# Swaps in a nanobody designed against dihydroneopterin aldolase

Target, bacterial dihydroneopterin aldolase: MIEFDINGIKLYGFHGLYERERELGQFFKIDISYIMKKGKPYPDYTEVIKTATDVFLEHKYHYLEDVADALCDKILSLFHVESVKIRVTKLHPPLNIDVENVSCTVEKRK

Starting nanobody: QVQLVESGGGLVQAGGSLRLSCAASGRTDSILQAGWFRQAPGKEREFVAVVNALGGATDYAHSVKGRFTISRDNAKNTVYLQMNSLKPEDTAVYYCAVNDLDSTEPEFGYWGQGTQVTVSS

Modelled complex:
């Protein structure tokens, strides 16, 4: 089993339940882990990063779960991996309570 | 360790056009996103447009969508903002900013000094 990790992709994006989040934006962090398929060429991790950054900006989601879900689906569709795990973190969530961040992790298999 | 210089601002009549440029120098190979922000007198700085460095995906503030276009010339390390159908409410100092792989803060890590855009009615 070979796991490949891409940690700490920091992206400005427009996801969130509040309209001001989708209009004004905020910073997110993307962490990607994938398990390589036996007997297949290894994914080019720079292409994985490119795919993730494009998918992240292409749509505006209300929920972190849907961002992570979309990232998993796209990576599974384009790359020879057995599974992918995506964590999407909202680095400064606009909450009335003192919470450092919030995140969602989605894992999918082929 | 990225320096950004904006240019192309000026005075223009309502309905006119301007093209802003943002030249990047230094350690530009780790840039993930480039964007434009603006600040009018007495107001907070607000988002205008963003472009991804790798795939070229873009997004815009609602108030400028359809009128402004962000683009990037990787060979020149330059980000552009084409501003059409300008309105007096577009009057502001426009700032270029970049986000890179090395930043640990939840903010754009590098900012230019700004260029003034003034739209007269």
């Amino acid at each position: 089993m070979i796991e490949f990790d891409i940690n700490g992709i920091k992206l400005y994006g427009f996801h969130g339940l509040y309209e001001r989040e989708r209009e004004l934006g905020q910073f997110f962090k993307i962490d990607i882990s994938y398990i390589m398929k036996k007997g297949k060429p290894y994914p080019d991790y720079t292409e994985v990063i490119k795919t993730a950054t494009d998918v992240f900006l292409e749509h505006k989601y209300h929920y972190l779960e849907d961002v992570a879900d979309a990232l998993c689906d796209k990576i599974l569709s384009l790359f020879h991996v057995e599974s992918v795990k995506i964590r999407v973190t909202k680095l400064h969530p606009p909450l009335n309570i003192d919470v450092e961040n919030v995140s969602c992790t989605v894992e999918k298999r082929k | 360790q990225v320096q950004l210089v904006e240019s192309g601002g000026g005075l223009v009549q309502a309905g006119g056009s301007l093209r802003l440029s943002c030249a990047a120098s230094g350690r530009t190979d780790s840039i993930l996103q480039a964007g434009w922000f603006r600040q009018a007198p007495g107001k907070e700085r607000e988002f205008v447009a963003v472009v991804n460095a790798l795939g070229g995906a873009t997004d815009y503030a609602h108030s400028v969508k359809g009128r402004f276009t962000i683009s990037r010339d990787n060979a020149k390390n330059t980000v552009y903002l084409q501003m059409n159908s300008l309105k007096p409410e577009d009057t502001a100092v426009y700032y270029c900013a970049v986000n890179d792989l090395d930043s640990t803060e939840p903010e754009f890590g590098y900012w230019g000094q700004g260029t003034q855009v003034t739209v007269s009615s």

The target's site includes strand residues G8 to Y12, F27 and K29, a helical stretch from I49 to E58, and loop residues such as F14, K60, L91 and H92. Nothing here was measured: every structure and outcome is a computer prediction.

Each mutant is made from, and compared with, the best design so far, called the reference. All swaps are in the nanobody, whose residues are numbered sequentially rather than by an antibody scheme.

## P106Y

Q: P106 in CDR3 rests against target L91 and H92. What does tyrosine do there?

A: The mutant ranks higher and becomes the reference. Y106 touches the same pair, while the backbone of nanobody A57 gains a hydrogen bond to target D54. The local contacts offer no clear explanation.

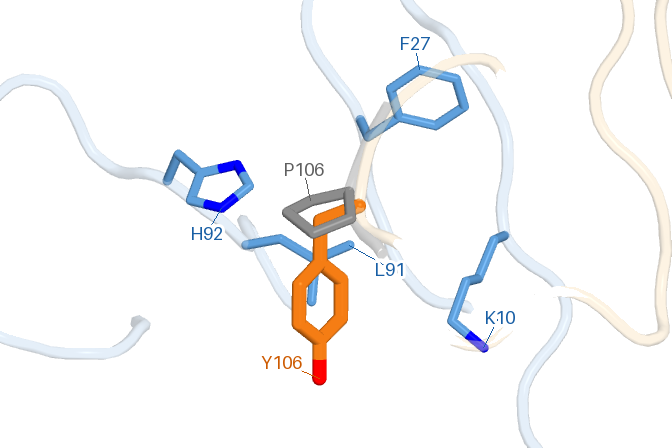
P106Y beside target K10, F27, L91 and H92, with the old side chain gray, the new one orange and target residues blue. These views use one predicted model apiece and draw its polar contacts as dashes; the description keeps to bonds found in a majority of the models.

## G56K

Q: G56 in CDR2 only grazes target D54. How does lysine fare?

A: It is expected to hurt. K56 finds no lasting partner, and although contacts form elsewhere, nanobody A57 loses its hold on target D54. The loop may need glycine's flexibility.

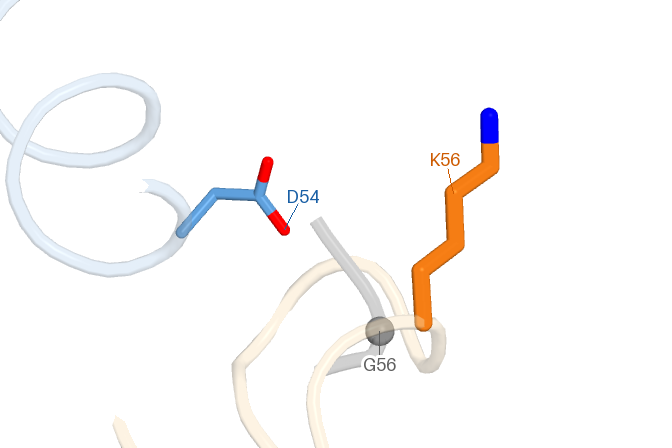
G56K near target D54, with the old binder overlaid on the new pose.

## F108A

Q: F108 in CDR3 lies against target Y12 and F27. What if it becomes alanine?

A: The mutant ranks far lower, and the complex cannot be modelled with confidence. A methyl group presumably cannot replace the ring's broad contact with two aromatic partners.

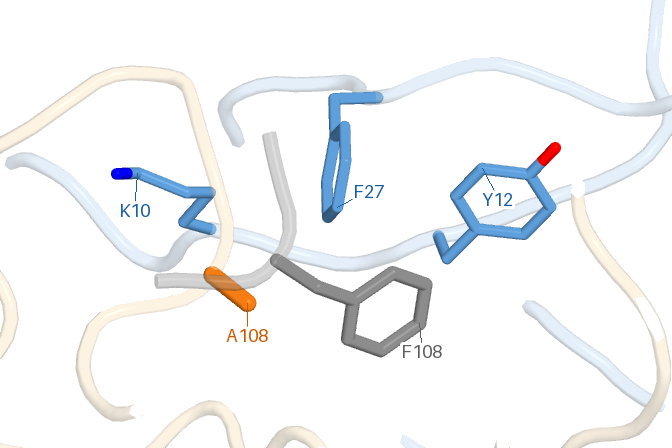
F108A with target K10, Y12 and F27.

## F108Y

Q: How does tyrosine compare with F108 against target Y12 and F27?

A: It underperforms in silico, again leaving the binding mode uncertain. The added hydroxyl may be too bulky or polar for this spot.

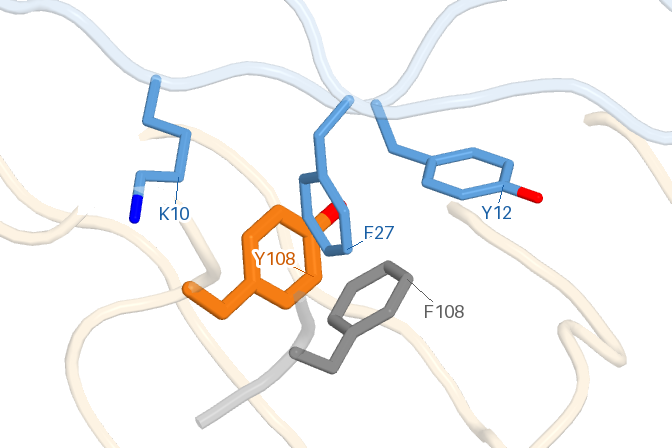
F108Y with target K10, Y12 and F27.

## N99F

Q: In the reference, N99 of CDR3 touches target F27. What comes of phenylalanine?

A: The swap is predicted to destabilize the complex. F99 still meets target F27 and nanobody F108 reaches target L91, but nanobody A57 loses target D54 and L57. Extra bulk may tilt CDR2 away from the helix.

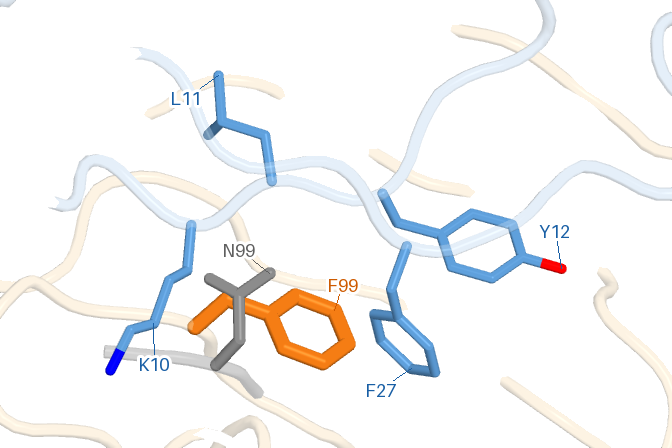
N99F among target K10, L11, Y12 and F27.

## N52E/Y106F

Q: N52 in CDR2 hydrogen-bonds to target D54 and the backbone of T53, while Y106 contacts target L91 and H92. What if they become glutamate and phenylalanine?

A: The pair ranks far lower, with no reliable placement on the target. Glutamate lacks asparagine's hydrogen-bond donor and could repel target D54, but the two swaps cannot be judged separately.

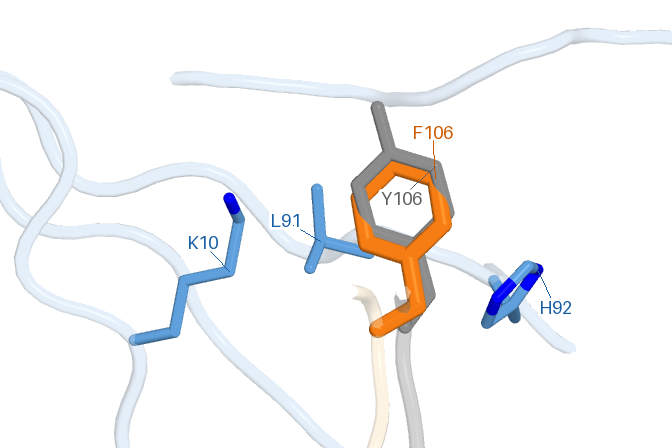
The Y106F swap beside target K10, L91 and H92.

## A57H

Q: A57 in CDR2 sits against target D54 and L57, its backbone hydrogen-bonded to D54. What does histidine change?

A: It is expected to hurt badly, and no trustworthy pose emerges. The ring may be too large where the loop runs so close to the helix.

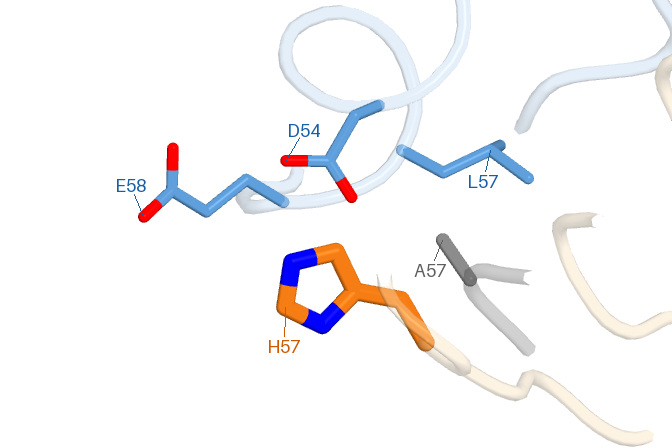
A57H facing target D54, L57 and E58.

## G55S/E107D

Q: G55 brushes target K50 and D54, and E107 brushes target F27. How do serine and aspartate fare?

A: Together they underperform severely in silico, leaving the pose unresolved. Such light contacts explain little. Either swap might disturb its loop's shape.

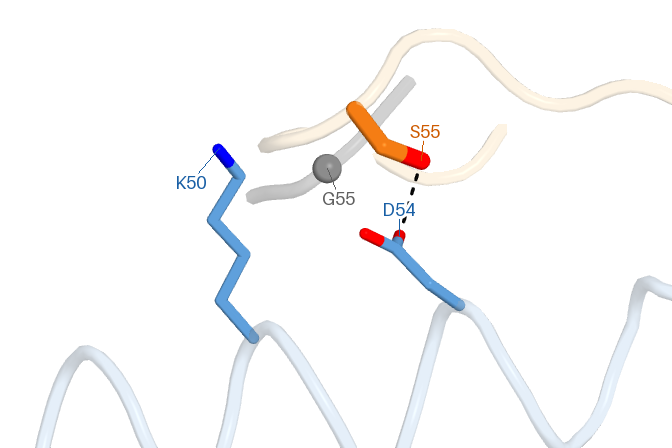
The G55S swap near target K50 and D54.

## D59Q

Q: D59 in CDR2 touches target F14 and L57 and forms a salt bridge with target K60. What happens with glutamine?

A: The mutant ranks far higher and becomes the reference. Q59 contacts all three residues and trades the salt bridge for a hydrogen bond to the backbone of target L57, while nanobody Y106 leaves target H92. The longer, neutral amide can donate a hydrogen bond, which aspartate cannot, and probably suits these nonpolar neighbors better.

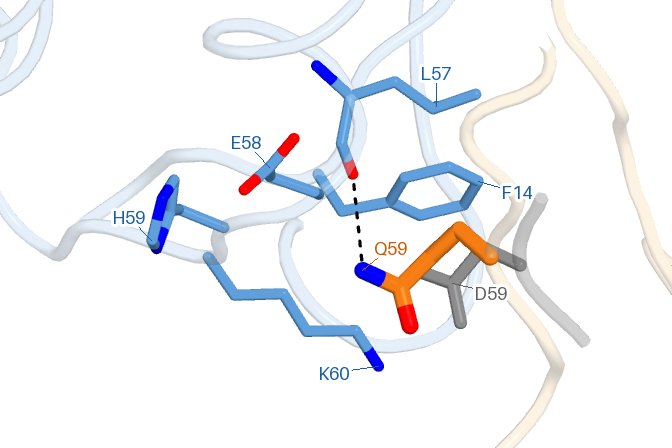
D59Q with target F14, L57, E58, H59 and K60.

## Y106W

Q: Y106 now leans on target K10 and L91. What does tryptophan bring?

A: The mutant ranks about level, so tyrosine stays. W106 has the same partners, and its larger ring apparently finds nothing more to use.

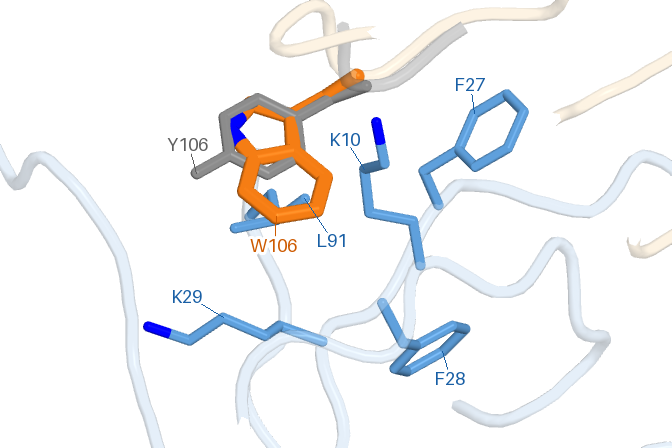
Y106W with target K10, F27, F28, K29 and L91.

## F108L

Q: What if leucine takes over from F108 against target Y12 and F27?

A: The predicted destabilization is large. L108 keeps target F27 but loses Y12, and nanobody Y106 shifts from target K10 and L91 to H92. Alongside the alanine and tyrosine results, this suggests a need for a flat, wholly nonpolar ring.

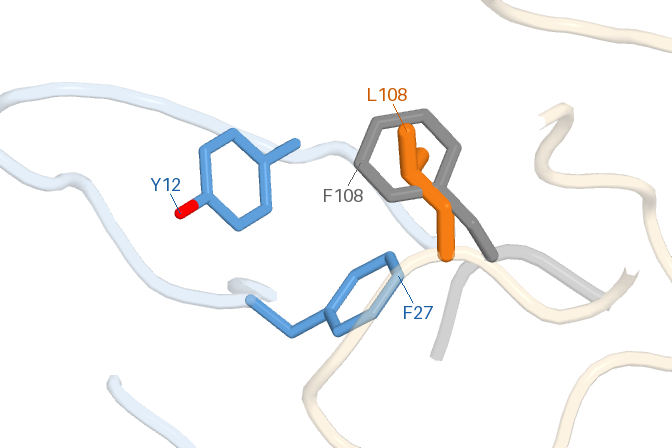
F108L against target Y12 and F27.

## V50P

Q: V50 in CDR2 nestles against target F14 and L57. How does proline behave?

A: It ranks far lower, with no dependable model of the complex. Proline lacks a backbone NH and may distort the strand that presents valine to this hydrophobic patch.

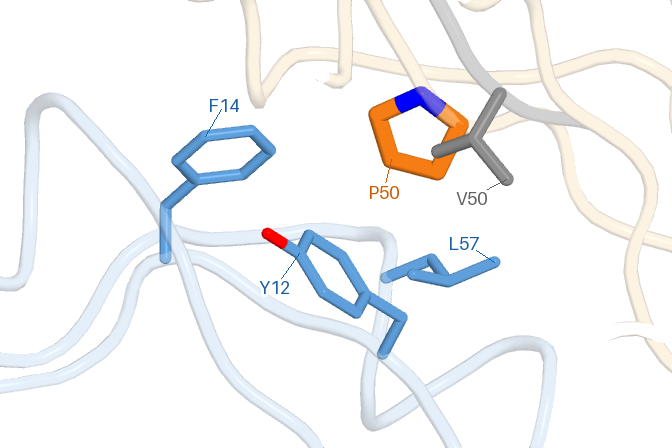
V50P near target Y12, F14 and L57.

## Q59D/T104S

Q: Q59 contacts target F14, L57 and K60 and bonds to the L57 backbone, while T104 skims target K10. What follows from aspartate and serine?

A: The combination is expected to hurt greatly. D59 regains the salt bridge to target K60 but loses the backbone bond. S104 has no stable contact, though nanobody S103 gains a hydrogen bond to target K10. Since D59Q alone ranked far higher, its reversal is the likely cause, although T104S may contribute.

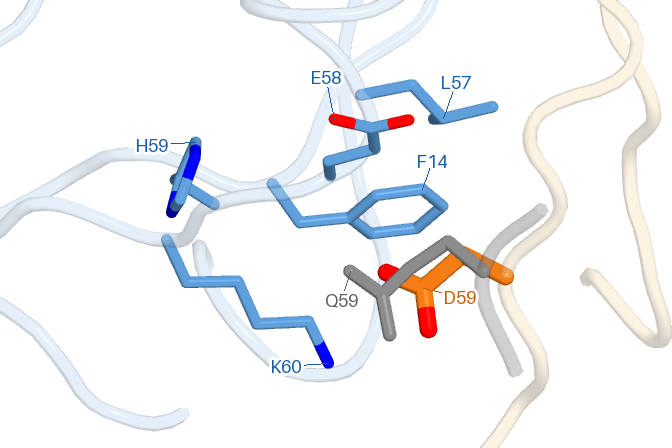
The Q59D swap with target F14, L57, E58, H59 and K60.

## Q33E

Q: Q33 in CDR1 lies on target L11 and Y12 and hydrogen-bonds to the Y12 backbone. What does glutamate do?

A: The mutant underperforms by a wide margin in silico, and its pose is in doubt. Glutamate has nearly the same shape, but it cannot donate a hydrogen bond and would probably bury a charge.

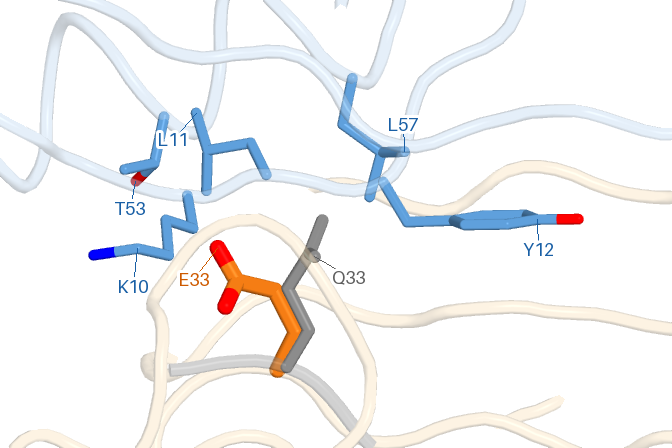
Q33E with target K10, L11, Y12, T53 and L57, the mutant overlaid on the earlier design's pose.

## E105S/Y106P

Q: E105 hardly reaches target K10, while Y106 rests on target K10 and L91. What if they become serine and proline?

A: The pair is predicted to stabilize the complex, and both swaps enter the reference. P106 contacts target H92. The backbones of nanobody S105 and E107 now hydrogen-bond to target K10, while that of S103 lets go. The loop may fit around the lysine better, but neither swap can be credited alone.

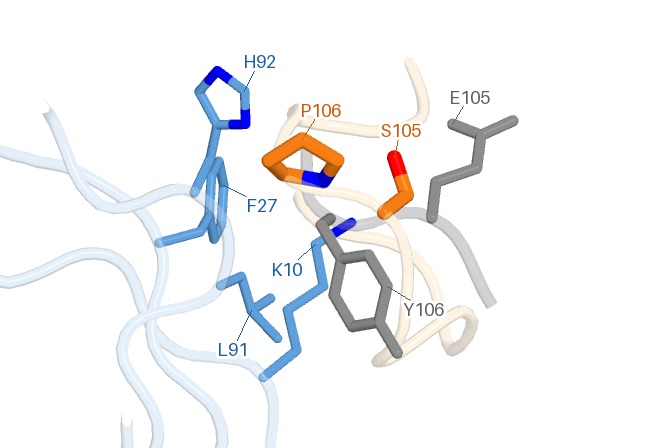
E105S/Y106P with target K10, F27, L91 and H92.

## A57I/F108Y

Q: A57 touches target D54, L57 and E58, with a backbone bond to D54, and F108 contacts target Y12 and F27. How do isoleucine and tyrosine compare?

A: They rank far lower. I57 keeps its neighbors but loses the bond, Y108 loses target Y12, and nanobody E107 releases target K10. F108Y already underperformed alone, so the share due to A57I is unknown.

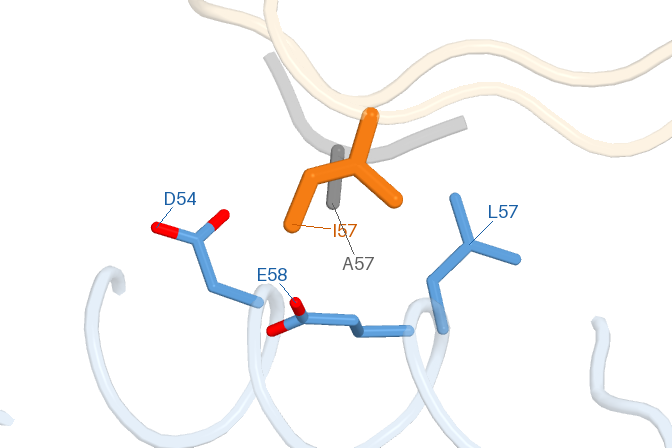
The A57I swap facing target D54, L57 and E58.

## N52T

Q: N52 contacts target T53 and L57, hydrogen-bonding to D54 and the T53 backbone. What does threonine do?

A: It is expected to hurt. T52 retains the packing and the bond to target D54, but the T53 backbone bond disappears, as does the bond from nanobody A57 to target D54. Threonine is probably too short to bridge both partners.

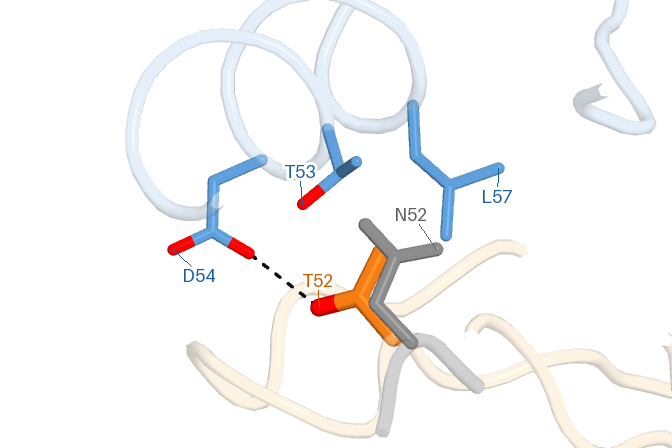
N52T with target T53, D54 and L57.

## The resulting design

The best design overall is the E105S/Y106P mutant. With its original proline restored, it differs from the start only by D59Q/E105S, yet ranks far higher and has a confidently predicted interface.

Final nanobody: QVQLVESGGGLVQAGGSLRLSCAASGRTDSILQAGWFRQAPGKEREFVAVVNALGGATQYAHSVKGRFTISRDNAKNTVYLQMNSLKPEDTAVYYCAVNDLDSTSPEFGYWGQGTQVTVSS

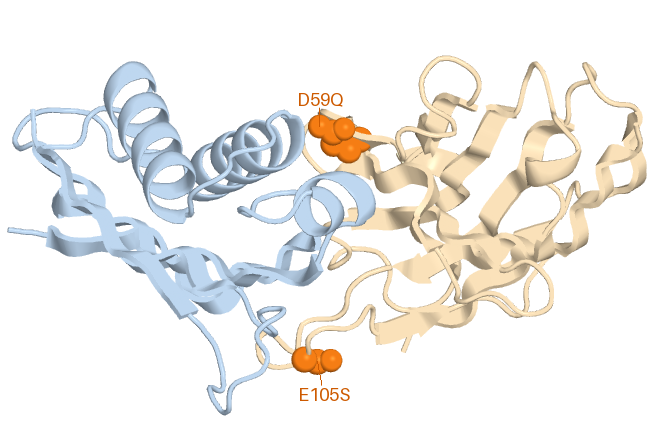
The final complex, with the target pale blue, the nanobody pale orange and side chains that differ from the start as orange spheres.

## What this target wants

The predictions favor nonpolar cover for the target's aromatic and hydrophobic patches. Nanobody F108 lies on target Y12 and F27, where alanine, leucine and tyrosine all rank lower. Nanobody V50 covers target F14 and L57, and the untested framework residues F37 and F47 add contact with target Y12.

They also favor neutral amides that reach the target's backbone: nanobody Q33 to target Y12, N52 to T53, and Q59 to L57. At position 59, this arrangement outperforms a salt bridge in silico.

Near target D54, the preferred CDR2 keeps the small G56 and A57. In the final CDR3, several backbone groups and D100 gather around target K10, while position 106 accommodates proline or a large ring, depending on context.

The modelled results argue against acidic replacements for the three amides, proline at 50, bulky swaps at 56, 57 or 99, and giving up phenylalanine at 108.